# Side-chain requirements of a minibinder against a DUF2513 protein

An exposed stretch of strands and loops poses an awkward chemical problem. Nonpolar side chains lie among charges, hydroxyls and backbone groups that water already satisfies, and a binder must repay the cost of displacing that water. This problem was examined with a 65-residue helical minibinder and a DUF2513 domain-containing protein from Bacillota. All structures and binding outcomes described here were predicted computationally, not measured.

Target sequence: MKLNQDCVRDALLAIEDIGTINNRLSLSDLLNTDFCKKYDINNLGYTVSKLLEAGFINASTINSLGGKGFIIRSITWDGHQFLDNIRDKDIWDKTKSIISKVSSVSLPILSDVAKNVLLQKLGLD

Starting binder sequence: NLYEESAAAFQLHYKVVEELKALPKNTDDAIDELVEITNEASKTGDYEGAMRKMLEVLERAKAAQ

Backbone model:
Amino acid sequence: MKLNQDCVRDALLAIEDIGTINNRLSLSDLLNTDFCKKYDINNLGYTVSKLLEAGFINASTINSLGGKGFIIRSITWDGHQFLDNIRDKDIWDKTKSIISKVSSVSLPILSDVAKNVLLQKLGLD
Amino acid sequence: NLYEESAAAFQLHYKVVEELKALPKNTDDAIDELVEITNEASKTGDYEGAMRKMLEVLERAKAAQ
Repeated sequence: MKLNQDCVRDALLAIEDIGTINNRLSLSDLLNTDFCKKYDINNLGYTVSKLLEAGFINASTINSLGGKGFIIRSITWDGHQFLDNIRDKDIWDKTKSIISKVSSVSLPILSDVAKNVLLQKLGLD
Repeated sequence: NLYEESAAAFQLHYKVVEELKALPKNTDDAIDELVEITNEASKTGDYEGAMRKMLEVLERAKAAQ
């Protein structure tokens, strides 16, 4: 399954929007948000798994024979930095444009590209 | 069959989490215990035992309110 970059951004926005200081969020909680209701649960679950692997969220996995569930606790420091870099739509659209030159990128590379786009816009690189 | 038992345990897990989140006092430790119970069942295949333990966790959390 290929990573959906918009789903990555929307999932983080949803966690931020409905999160509290003591989060225990499920995929169903995210799917009920305006950010994520457009995604199917398999694509959202894949996105959340990659966010966890990349260290952008803290979550517990719940394993079954039919797949994985999640209990999402928080966005990490690195996850917040990434989200803040891609929150601006112009930064996000430019980031997607750059990575569209290759077939796929990992979340760490996506994050590095977004950071560079932001720095260039600010004149700091 | 084992797939049906796993699906039933998964459904019960989320139902119990919803009930725990609805209780007035904090139940984060109980929710964390449910994760351990469900993941142990995925290793052993004992989904019926796991579901019993999930209900025991819920009853203990209700009694602690």

## 1. D32P

D32P, in the binder's second helix, ranked lower than the starting design and was discarded. Neither version could be placed reliably on the target, so contacts offered no explanation. Proline lacks a backbone amide hydrogen and may have disturbed the helix.

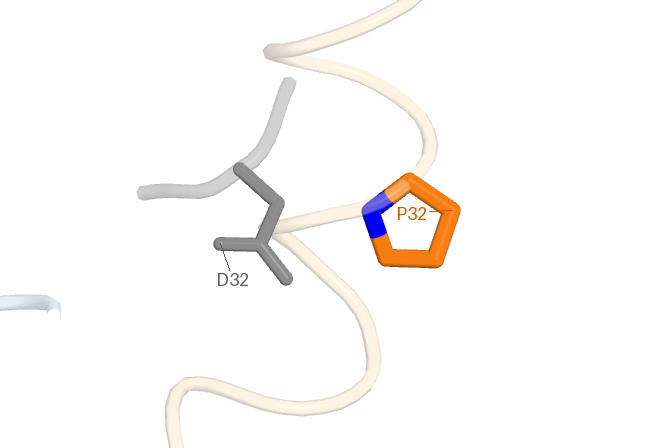
D32P, with the old binder laid onto the new pose, the old side chain gray and the new one orange; target residues, blue in close-ups, are too distant to be drawn. The close-ups each come from a single predicted structure, whose polar contacts are dashed; the discussion ignores those that don't recur across predictions.

## 2. L2M and Y47F

Together, L2M in the first helix and Y47F in the third were predicted to be damaging. One exchanged a branched side chain for a flexible thioether, and the other removed a hydroxyl. The binding mode remained uncertain, and their effects could not be separated.

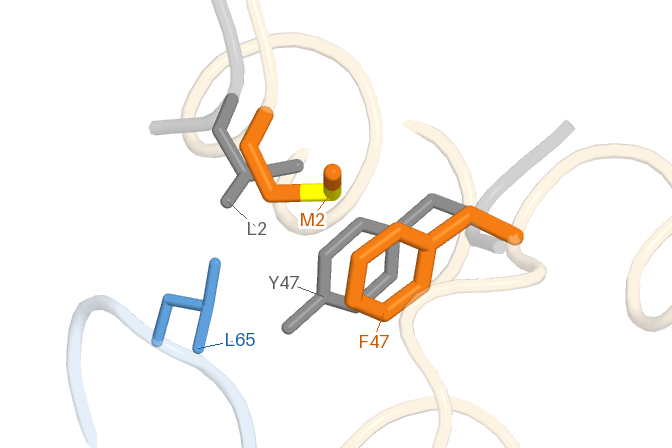
L2M and Y47F, shown with target L65.

## 3. N26D

Predicted binding was weaker with N26D, which put a negative charge in the loop after the first helix. Without a dependable pose, the loss could not be traced to any contact.

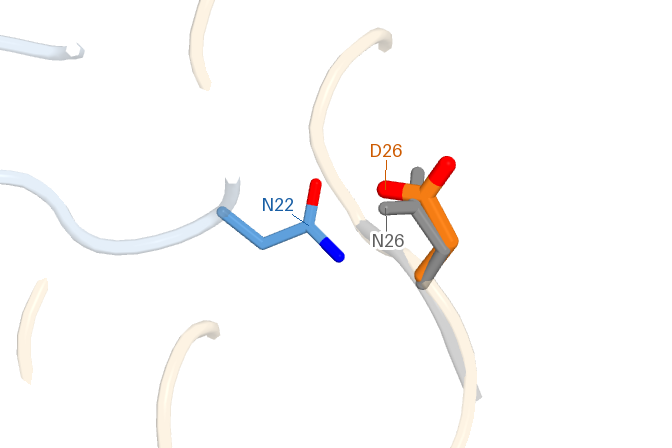
N26D and target N22, with the old binder laid onto the new pose.

## 4. F10N and I31E

The pairing of F10N in the first helix with I31E in the second ranked below the start. Both replaced hydrophobic side chains with polar ones, possibly removing surface useful for folding or binding, but no trustworthy interface was available to check this.

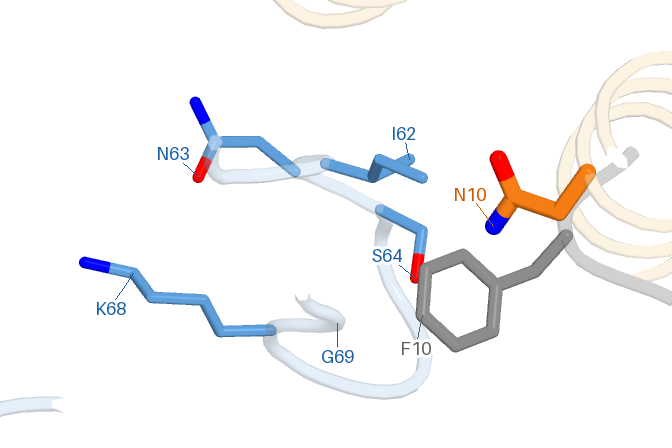
F10N, shown with target I62, N63, S64, K68 and G69.

## 5. N39Q

Predicted affinity decreased with N39Q. This second-helix substitution kept the amide and extended its reach by one methylene. The binder's placement stayed unresolved, as did the cause of the decline.

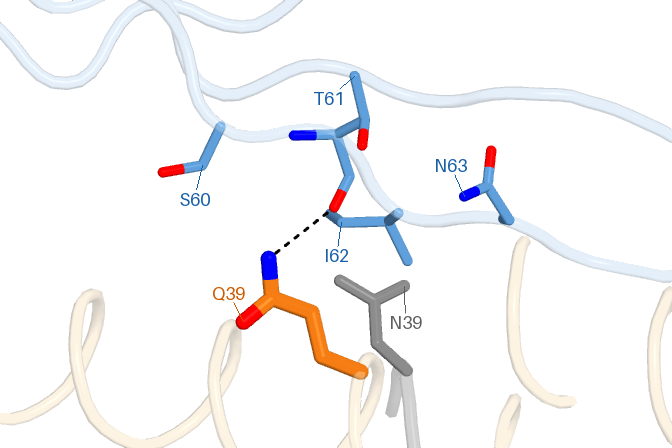
N39Q, shown with target S60, T61, I62 and N63.

## 6. V35H

V35H, also in the second helix, was predicted to be damaging. A small nonpolar side chain became a larger, polar ring, but the modelled complex was too uncertain to show why this mattered.

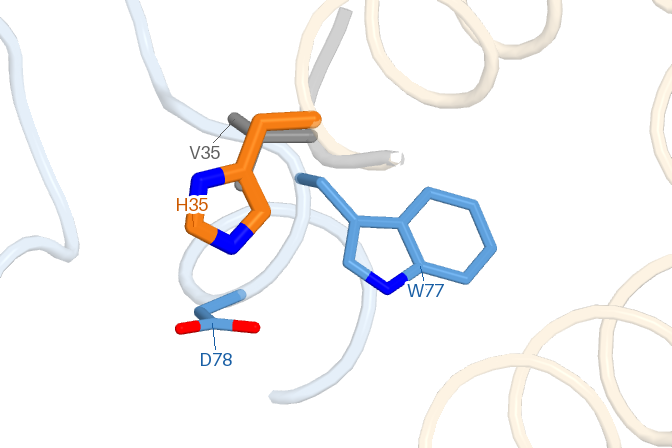
V35H and target W77 and D78, with the old binder laid onto the new pose.

## 7. I31P

With I31P, the design ranked lower and still lacked a credible pose. As at the neighbouring position, proline may have strained the second helix.

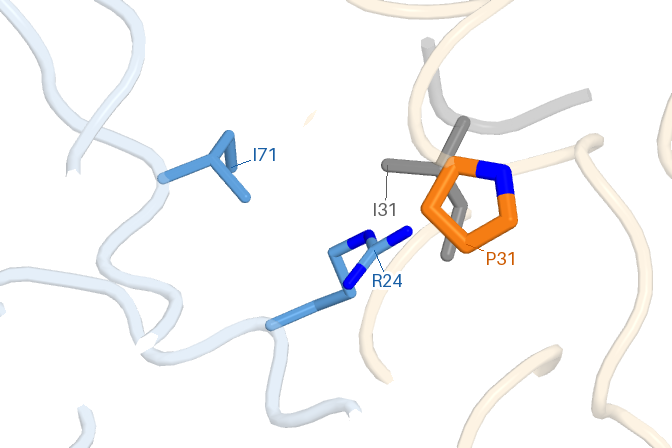
I31P, shown with target R24 and I71.

## 8. Y14R

Y14R weakened predicted binding. It replaced an aromatic ring in the first helix with a flexible cation, although no reliable contacts accounted for the result. The starting sequence remained the best design so far.

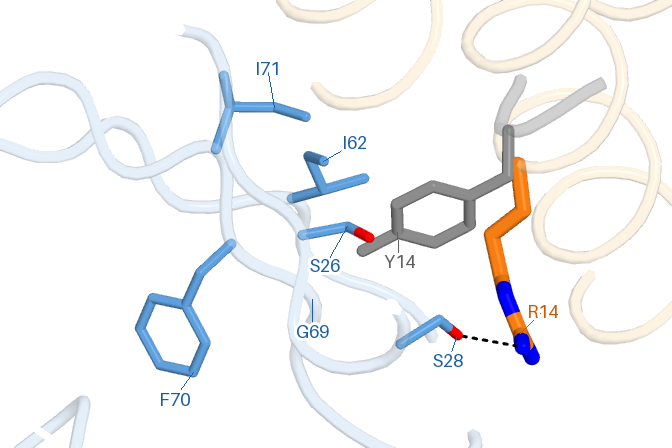
Y14R, shown with target S26, S28, I62, G69, F70 and I71.

## 9. H13F

H13F was predicted to be advantageous and was carried forward. The histidine version had no well-defined position on the target, whereas F13, in the first helix, now rested against target I62 and I71. These strand isoleucines present hydrocarbon side chains, which probably suited a phenyl ring better than an imidazole whose nitrogens need hydrogen-bonding partners.

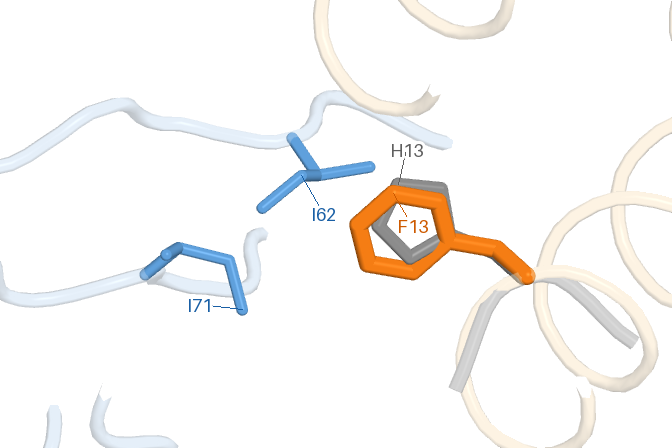
H13F, shown with target I62 and I71.

## 10. D28N

Adding D28N, early in the second helix, ranked higher than H13F alone and gave the new best design so far. Binder D28 had touched target N22 and formed a salt bridge with target R24; neutral N28 kept only a packing contact with R24. Elsewhere, binder N26 gained a hydrogen bond to the backbone of target N22, and binder D32 lost its salt bridge to target R73. Exposed ion pairs often contribute little net energy, which may explain why these could be spared.

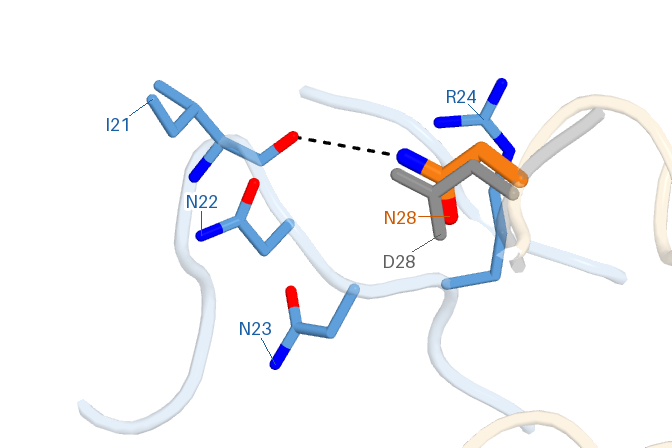
D28N, shown with target I21, N22, N23 and R24.

## 11. Y14F and N26D

Predicted affinity increased greatly with Y14F and N26D, and both were retained. Binder Y14 had lain against target S26 and hydrogen-bonded to the backbone of target F70. F14 gave up that bond, kept S26 and reached target I62 and G69. In the binder's loop, D26 lost the hydrogen bond to target N22 and only grazed that residue.

Packing also spread, as binder F10 met target K68, binder V17 met target I71, and binder V35 met target I62. Binder N39 meanwhile lost its hydrogen bonds to the target backbone at T61 and N63. Removing the hydroxyl plausibly let the helices settle around the isoleucines. N26D alone had ranked lower in step 3, but in a different background, so the gain could be assigned only to the pair.

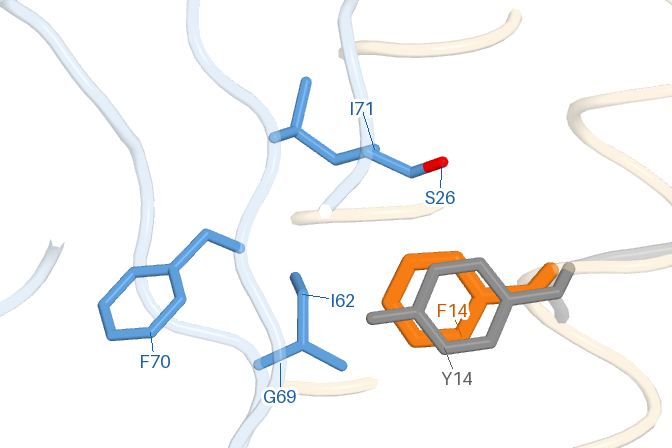
Y14F, shown with target S26, I62, G69, F70 and I71.

## 12. I31V

I31V was predicted to be tolerated, ranking about level with the best design so far, and was not adopted. Both side chains leaned on target R24 from the second helix, suggesting that isoleucine's extra carbon added little.

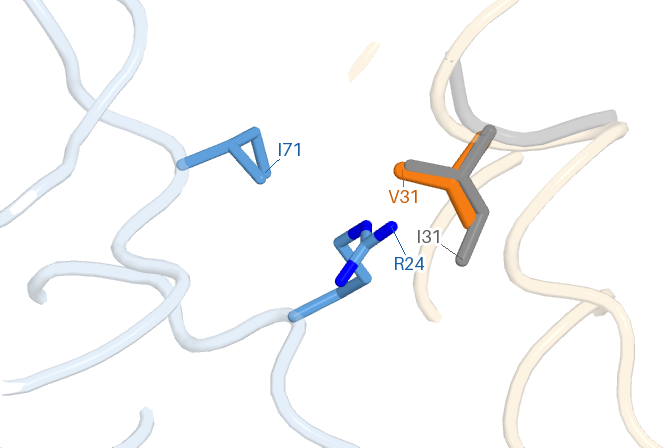
I31V, shown with target R24 and I71.

## 13. A9V and F10Y

The first-helix substitutions A9V and F10Y made predicted binding far weaker and were dropped. Position 9 had no persistent target contact in either form. Y10 kept the contacts of F10 with target I62, S64 and G69 but lost K68. Binder L2 also parted from target L65, and binder T38 from target I62. The added hydroxyl may have been hard to accommodate, or valine, a poorer helix former than alanine, may have perturbed the binder; this step could not distinguish the two.

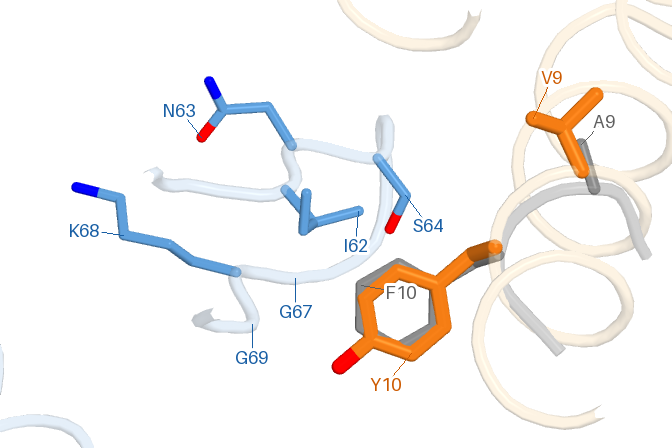
F10Y and A9V, shown with target I62, N63, S64, G67, K68 and G69.

## 14. F13L and T38V

A design carrying F13L and T38V ranked far below the best design so far. Binder L13 still touched target I62 but no longer reached I71, while second-helix V38 met I62 as threonine had. Binder F14 shifted from target I62 and G69 to I71, and binder N39 regained its hydrogen bonds to target T61 and N63. The smaller leucine may have left a gap that its neighbour moved to fill, although a contribution from T38V could not be excluded.

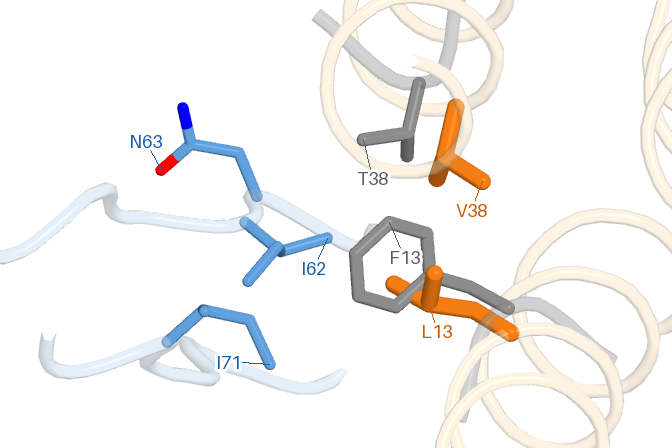
F13L and T38V, shown with target I62, N63 and I71.

## 15. F10L

F10L decreased predicted affinity and was not kept. Leucine preserved contact with target I62 and S64 but not with K68 or G69, and binder F14 lost target I62. A new hydrogen bond from binder N28 to the backbone of target N22 did not make up the difference. Hydrophobicity alone thus seemed insufficient here, and the breadth of the ring probably mattered.

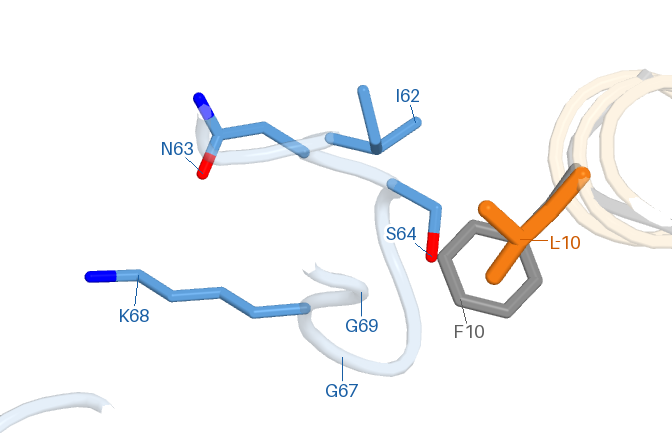
F10L, shown with target I62, N63, S64, G67, K68 and G69.

## 16. F14H

The substitution F14H was predicted to be damaging and was set aside. Where phenylalanine had covered target S26, I62 and G69, histidine made no lasting contact. Binder V17 lost target I71, and binder V35 lost target I62, although binder N28 and N39 gained hydrogen bonds to the target backbone. Together with the tyrosine and arginine variants, this suggested that the position favored a wholly nonpolar ring.

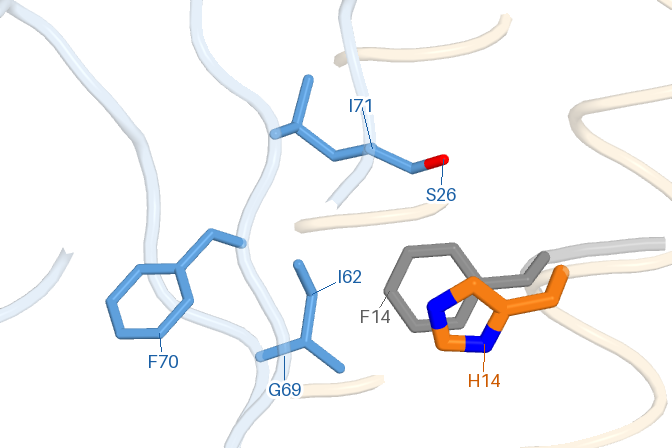
F14H, shown with target S26, I62, G69, F70 and I71.

## 17. L2N and I31V

Predicted binding was far weaker with L2N and I31V, and neither was kept. Binder position 2 still touched target L65 and position 31 still touched target R24, so the contacts alone did not explain the fall. Because I31V had been nearly neutral on the same design in step 12, L2N was the likely cause, perhaps because a polar amide is a poor partner for leucine.

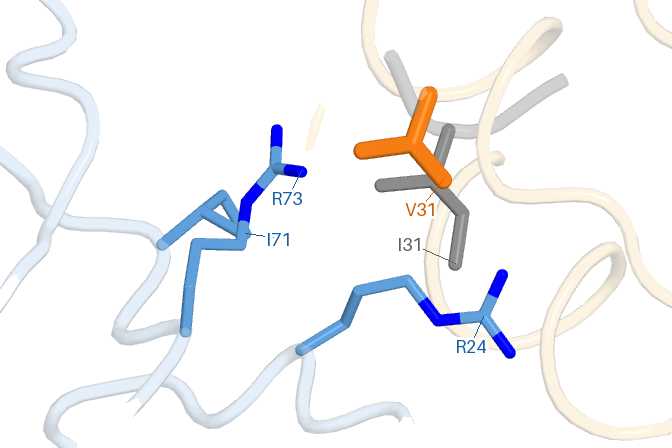
I31V, shown with target R24, I71 and R73.

## The final design and what the target favored

The best design overall came from step 11. It carried H13F, Y14F, N26D and D28N, ranked far higher than the start, and had a confidently predicted interface.

Final binder sequence: NLYEESAAAFQLFFKVVEELKALPKDTNDAIDELVEITNEASKTGDYEGAMRKMLEVLERAKAAQ

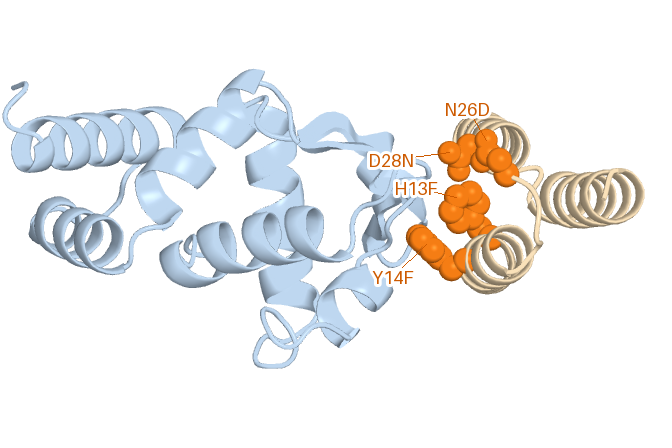
The final complex, with the target pale blue, the binder pale orange and the side chains that differ from the start as orange spheres.

The predictions favored a nonpolar face on the binder's first helix, with phenylalanine at positions 10, 13 and 14. These rings converged on target I62 and extended across target S26, S64, K68, G69 and I71, flanked by binder V17, V35 and T38. Target L65 appeared to prefer a hydrophobic partner at binder position 2, accompanied by binder Y3 and a hydrogen bond from binder S6 to its backbone.

At the polar edge, binder K21 paired with target D29 and bonded to the backbone of target R24, which also formed a salt bridge with binder D32, although these interactions were not tested in the final design. Beside target R24, the predictions preferred a neutral amide to a carboxylate at binder position 28 and accepted isoleucine or valine at 31.

The predictions disfavored designs with smaller or more polar replacements for the phenylalanines, asparagine at position 2, or, in the starting background, proline at 31 or 32. Above all, they favored continuous nonpolar packing around the target's isoleucines over extra hydrogen bonds to its backbone.